Engineer: The target is a response regulator from Chloroflexota, possibly a single domain: MPNILIAEDEPDLRDFLREELVEAGFTVTAVNNGADAVVAATENQIDLFLLDMLMPGLDGIQTIKVLRKIMPQTPIIGLTGYVGRGYMAEAANYNVTCLSKPIKIDDLVAEIKREL

The starting nanobody, numbered sequentially rather than by an antibody scheme, is: DVQLVESGGGLVQPGGSLRLSCAASGFRSRVRMEGWFRQAPGKEREFIGAISLLGGNTYYADSEQGRFTISRDNSKNTLYLQMNSLRPEDTAVYYCAKGSSIGPRFGELSLYAYWGQGTLVTVSS

This is the structural model for those sequences.
């Protein structure tokens, strides 16, 4: 089963996402910040990163930069609650597609499967 | 066809209690979140709280914690709102809603694709 890392600082949203992705047939590693996403990437087999682009500390773009250096072939999907050209355009420089919240859970799962 | 029907509304004295029900039928879609909203005359629709179907976790608006409790009976596919210590400012039409989207907050109206017609709750001395 593919192992998806989710990085989301809102605990209720993080727990909701975990439950839905497990139901969809994935295993999930859940962290609440970008630094822990990087640490988990060195300690676990991660098949895809699902990152909230707005996180305290190491934000989504900073996290992408680090992950692209240490895991250049692993897919990354960004989630943003604010539709801003800056986040989408900057992530695109690292070949990362950002999706806007709100998003239907089935559409998120389909995008994850497409990237794997 | 999906149908949501609220029931249990009516006239109640201040300090009283009321339990609303939301019966669902015709669902073949993937509903993941169920919520309660209310709308007082001349005001915007206000989030009360929601429950996730997979985990059964409840999420309440900050203003409603402590007096209202959301629950559901999975065997009857029925959502409940228990309202205690009712006040005149709780007078509103109460709506149940169901959805399958994830967003920044559980109270976002756009997360919910299906809505009932509402049930009127009047709290009057």
């Amino acid at each position: 089963m593919p192992n998806i890392l989710i990085a989301e600082d809102e605990p209720d949203l993080r727990d909701f996402l975990r439950e839905e992705l497990v139901e969809a047939g994935f295993t999930v590693t859940a962290v609440n910040n970008g630094a822990d996403a990087v640490v988990a990437a060195t300690e676990n087999q991660i098949d895809l990163f699902l990152l909230d682009m707005l996180m305290p500390g190491l934000d989504g773009i900073q996290t992408i930069k680090v992950l692209r250096k240490i895991m250049p072939q692993t897919p990354i999907i960004g989630l943003t609650g604010y539709v801003g050209r800056g986040y989408m355009a900057e992530a695109a420089n690292y070949n990362v597609t950002c999706l806007s919240k709100p998003i239907k859970i089935d559409d998120l799962v389909a995008e994850i499967k497409r990237e794997l | 066809d999906v149908q949501l029907v609220e029931s249990g509304g009516g006239l109640v004295q201040p300090g009283g209690s009321l339990r609303l029900s939301c019966a669902a039928s015709g669902f073949r879609s993937r509903v993941r979140m169920e919520g309660w909203f209310r709308q007082a005359p001349g005001k915007e629709r206000e989030f009360i709280g929601a429950i996730s179907l997979l985990g059964g976790n409840t999420y309440y608006a900050d203003s409603e914690q402590g007096r209202f409790t959301i629950s559901r009976d999975n065997s009857k596919n029925t959502l409940y709102l228990q309202m205690n210590s009712l006040r005149p400012e709780d007078t509103a039409v109460y709506y149940c809603a169901k959805g399958s989207s994830i967003g920044p907050r559980f109270g976002e109206l756009s997360l919910y694709a299906y809505w009932g017609q509402g049930t009127l709750v009047t709290v009057s001395s």

Where do they meet?

Analyst: At two target helices and a neighboring loop. The nanobody's CDR3 places I102 and F106 on a hydrophobic patch around target L13 and F16, and hydrogen-bonds to the backbone of target I103 and I105. CDR1 and CDR2 meet an acidic rim, including target E19, E20 and D106. All structures and binding effects here are computed predictions, not measurements.

Engineer: Each round mutates the parent, the best nanobody so far. True or false: L54→P favors binding.

Analyst: False; it strongly disfavors predicted binding. L54 in CDR2 lies against target E19, E20 and E23, and the variant has no reliable placement. Proline may shrink that contact or distort the loop.

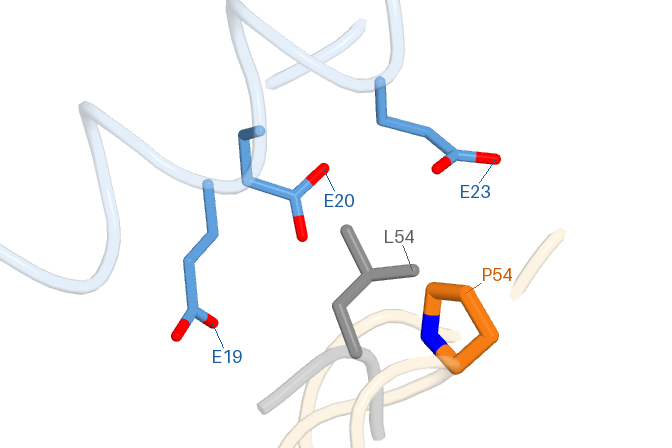
L54→P near target E19, E20 and E23, with the old side chain gray, the new one orange and target residues blue. These views use one predicted model apiece and draw its polar contacts as dashes; the text counts only contacts that most of the models share.

Engineer: Does R32→I + I102→V impair binding?

Analyst: Yes, predicted binding is severely impaired, with no convincing complex. In the parent, R32 salt-bridges target E20 and I102 fills the hydrophobic patch. Either the lost charge or the shorter valine could be responsible.

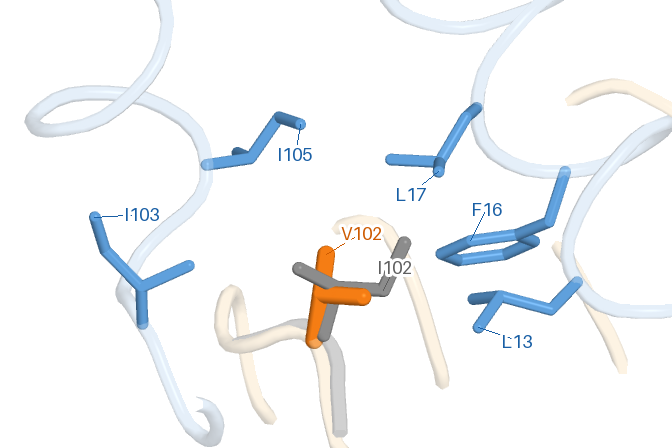
I102→V among target L13, F16, L17, I103 and I105.

Engineer: Does the nanobody bind better with L54→E?

Analyst: No, it is predicted to bind far worse, and its placement is uncertain. Glutamate puts a negative charge where leucine touches target E19, E20 and E23, so repulsion is plausible.

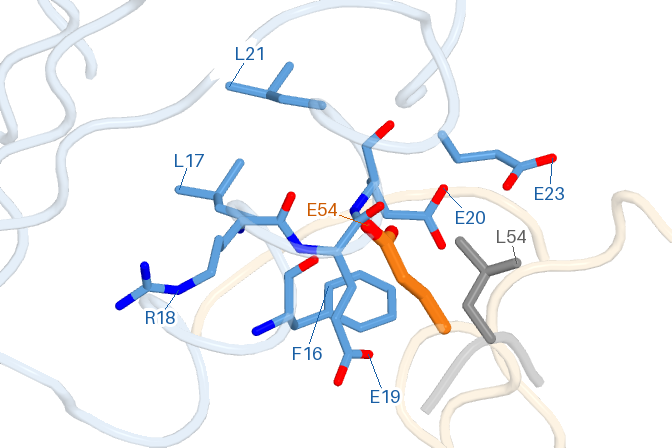
L54→E, laid onto the parent's pose, near target E19, E20 and E23.

Engineer: Claim: P104→E makes a better binder than the parent. Agree or disagree?

Analyst: Disagree; modelled binding is far worse. P104 in CDR3 only grazes target K101. An acid might seem suited to that lysine, but no dependable pose emerges, and the contacts leave the loss unexplained.

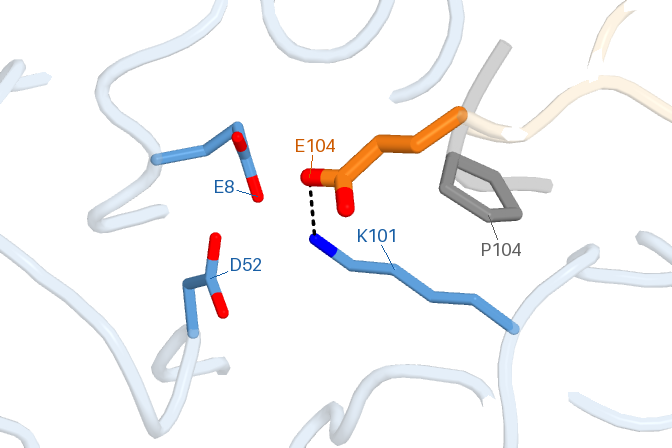
P104→E near target E8, D52 and K101.

Engineer: Would you expect G103→S to destabilize the complex?

Analyst: Yes, I expect severe destabilization. Binder G103 skims target L13, K101 and P102, while the serine variant cannot be placed confidently. The loop may need glycine's small size or backbone freedom.

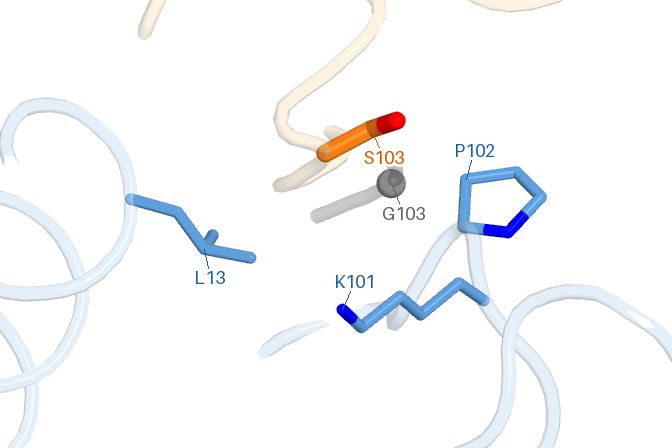
G103→S beside target L13, K101 and P102.

Engineer: True or false: P104→L favors binding relative to the parent.

Analyst: True; predicted binding improves, and this becomes the parent. Proline's faint contact with target K101 gives way to leucine resting on target G81. Longer nonpolar reach or a freer backbone may help.

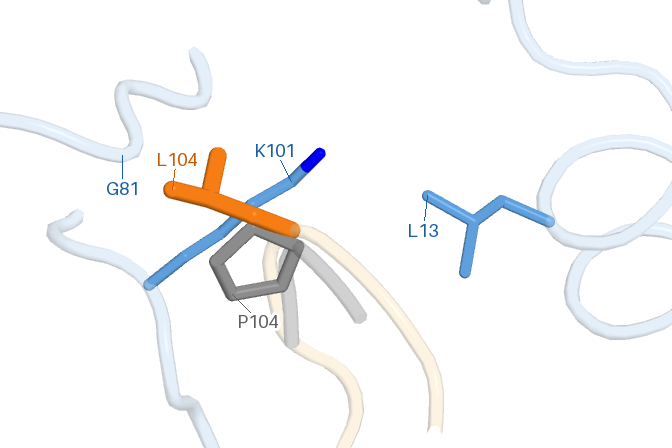
P104→L near target L13, G81 and K101.

Engineer: Does G55→R + S100→D impair binding?

Analyst: No, predicted binding improves, and both carry forward. Binder R55 lies against target E19, which glycine hardly reaches. Binder D100 keeps the backbone hydrogen bond to target I105 and adds contact with K104. Both charges complement their neighbors, but neither mutation is isolated. Binder N57 and Y59 also gain hydrogen bonds to target D15, while I102 loses some packing and L104 leaves target G81.

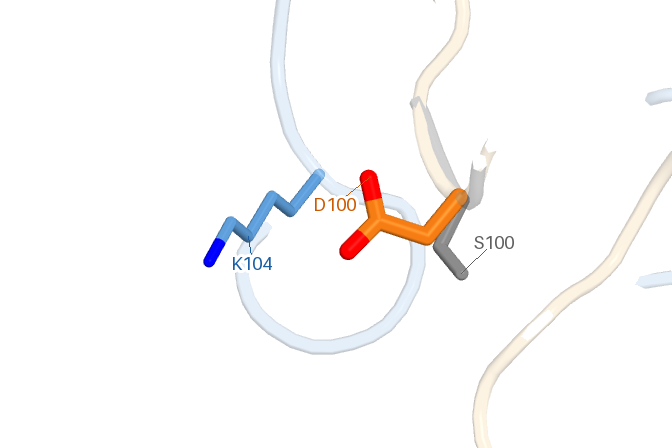
S100→D beside target K104.

Engineer: Is binding better with R32→F + D100→N?

Analyst: No, far worse in the prediction. Binder R32's salt bridges to target E20 and D106 vanish, and the pose shifts, with F32 against target D12, L13 and F16. Binder N100 keeps the backbone bond but leaves target K104. Either lost charge could matter.

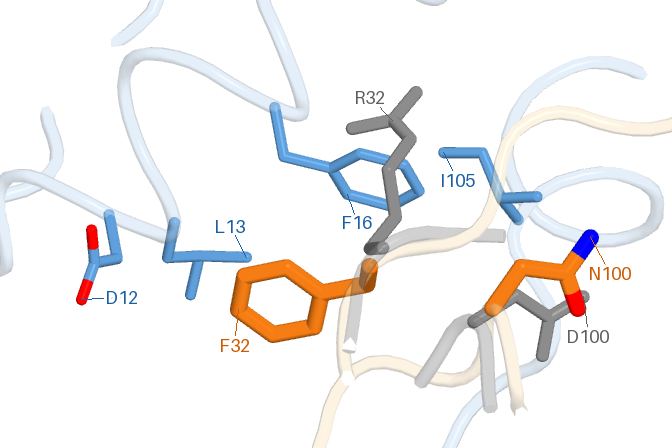
R32→F + D100→N near target D12, L13, F16 and I105, with the parent laid onto the new pose.

Engineer: Claim: R32→Y improves on the parent. Agree or disagree?

Analyst: Disagree; computed binding is far worse. Tyrosine likewise trades the salt bridges for target D12, L13 and F16 in a shifted pose. This single mutation suggests that arginine helps orient the nanobody.

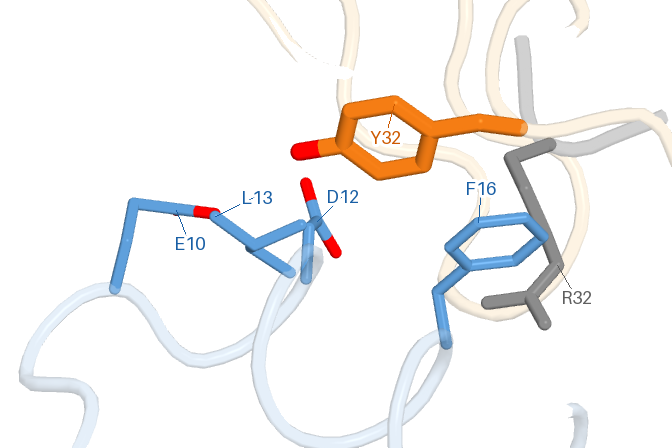
R32→Y near target D12, L13 and F16, with the parent laid onto the new pose.

Engineer: Would you expect S101→I to destabilize the complex?

Analyst: Yes, predicted stability drops sharply. Serine just brushes the target, whereas isoleucine presses against its P102, I103 and K104. Binder D100 loses target K104, and binder Y59 loses target F16, so the bulk may displace more useful contacts.

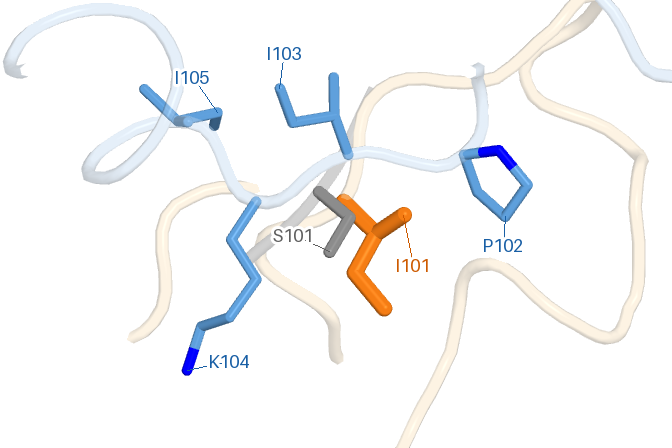
S101→I beside target P102, I103, K104 and I105.

Engineer: True or false: G103→Y favors binding.

Analyst: False; modelled binding is strongly disfavored. Tyrosine touches target K101 and P102 more fully than glycine, but the nanobody loses its hydrogen bonds to target D15 and R30's salt bridge to target D106. The ring may pry the surfaces apart.

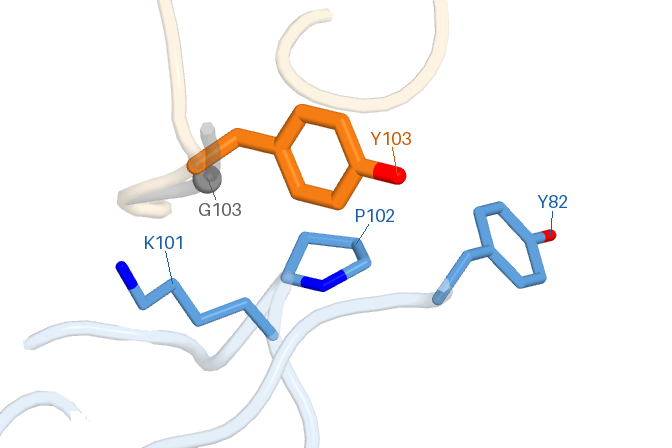
G103→Y near target Y82, K101 and P102.

Engineer: Does M33→Q + Y59→V impair binding?

Analyst: Yes, predicted binding is impaired. Binder Q33 still touches target F16, as methionine does. Binder V59 retains target D12 but loses F16 and the D15 hydrogen bond, and binder N57 loses D15 too. That points toward valine, though glutamine may contribute.

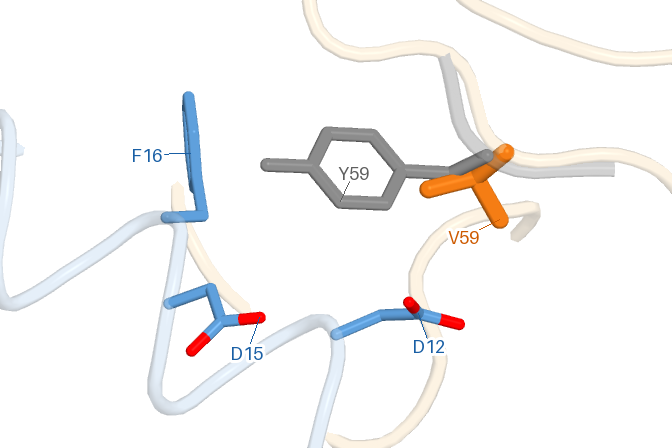
Y59→V near target D12, D15 and F16.

Engineer: Does the nanobody bind better with F106→Y?

Analyst: No, predicted binding is far worse, with no trustworthy pose. Binder F106 nestles against target D12, L13 and F16, where an added hydroxyl may lack room or be costly to bury.

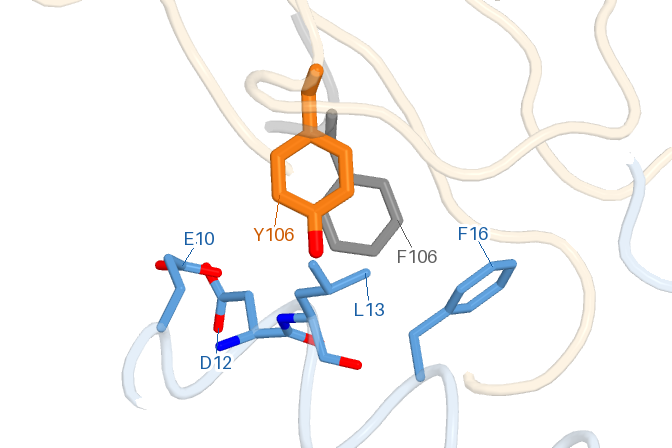
F106→Y near target E10, D12, L13 and F16.

Engineer: Claim: Y59→H makes a better binder. Agree or disagree?

Analyst: Disagree; predicted binding is about equal, so the parent stays. Histidine hydrogen-bonds to target D12 instead of D15 and leaves target F16, which binder I102 regains. These exchanges may roughly cancel.

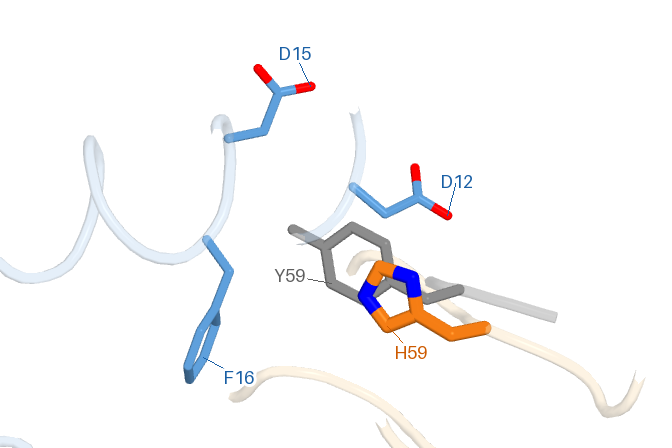
Y59→H near target D12, D15 and F16.

Engineer: Would you expect R30→S to destabilize the complex?

Analyst: No, the complex is predicted to be stabilized, and this becomes the parent. R30 in CDR1 salt-bridges target D106, which serine scarcely reaches. The contacts do not explain the gain, though binder R32 still pairs with that aspartate.

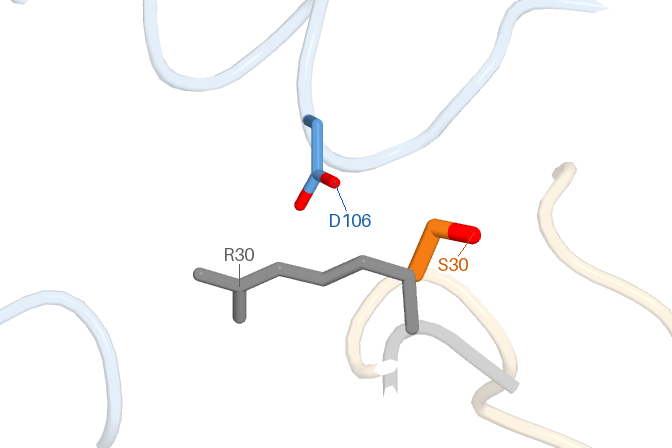
R30→S beside target D106.

Engineer: True or false: R32→L + I102→V favors binding.

Analyst: False; computed binding is far worse. Binder L32 touches target F16 and I105 but cannot form arginine's salt bridges. Binder V102 keeps its backbone bond and target L17, but loses the parent's contacts with target L13 and F16. Both mutations may contribute.

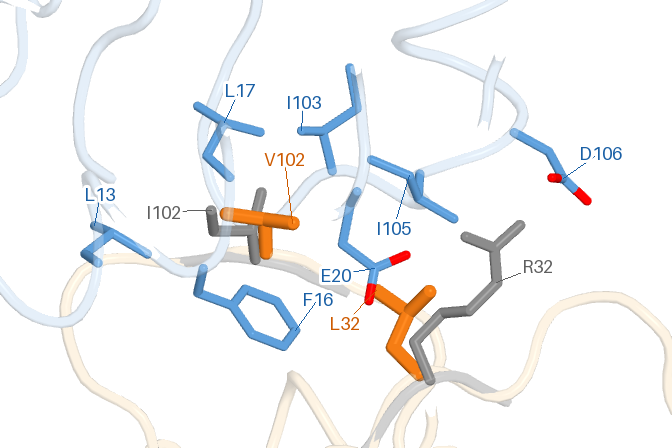
R32→L + I102→V among target L13, F16, L17, E20, I105 and D106.

Engineer: Does D100→Y impair binding?

Analyst: Yes, severely in the prediction, and no reliable pose remains. Binder D100 sits against target K104 and bonds to the I105 backbone. A bulky, neutral ring may disrupt both.

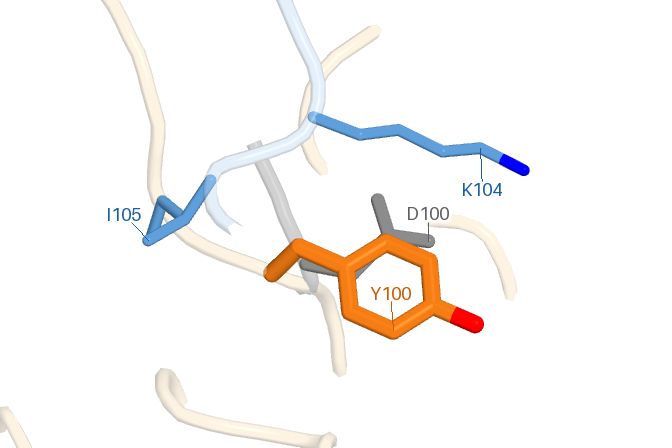
D100→Y, laid onto the parent's pose, near target K104 and I105.

Engineer: Which design is best overall?

Analyst: The one carrying R30→S + G55→R + S100→D + P104→L. Its interface is confidently modelled, and it is predicted to bind far better than the start: DVQLVESGGGLVQPGGSLRLSCAASGFRSSVRMEGWFRQAPGKEREFIGAISLLRGNTYYADSEQGRFTISRDNSKNTLYLQMNSLRPEDTAVYYCAKGDSIGLRFGELSLYAYWGQGTLVTVSS

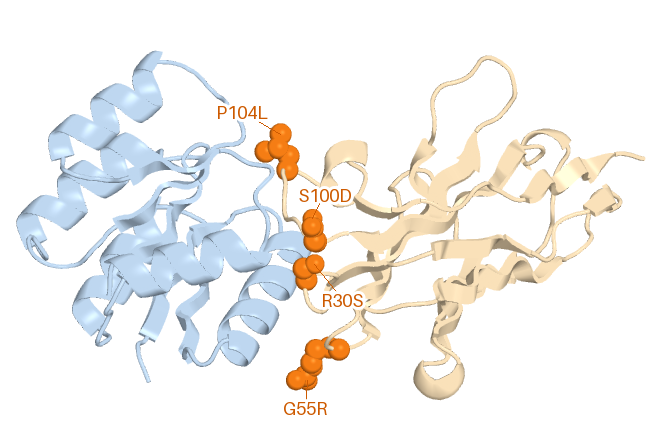
The final complex, target pale blue and binder pale orange, with side chains that differ from the start as orange spheres.

Engineer: What does this target want from a binder?

Analyst: The predictions favor a hydrophobic center with complementary charges around it. Binder I102 and F106 cover target L13 and F16, while the backbones of binder 100 and 102 bond to target I105 and I103. Binder R32 bridges target E20 and D106, binder R55 pairs with target E19, and binder D100 sits by target K104. Binder N57 and Y59 hydrogen-bond to the acidic rim, with histidine about as good at 59.

On the nanobody, the predictions also favor leucine at 54 and 104, serine at 30 and 101, and glycine at 103. They argue against replacing R32 with nonpolar or aromatic side chains, against proline or glutamate at 54 and 104, against a hydroxyl on F106, and against bulk at 100, 101 or 103, even where it adds local contact.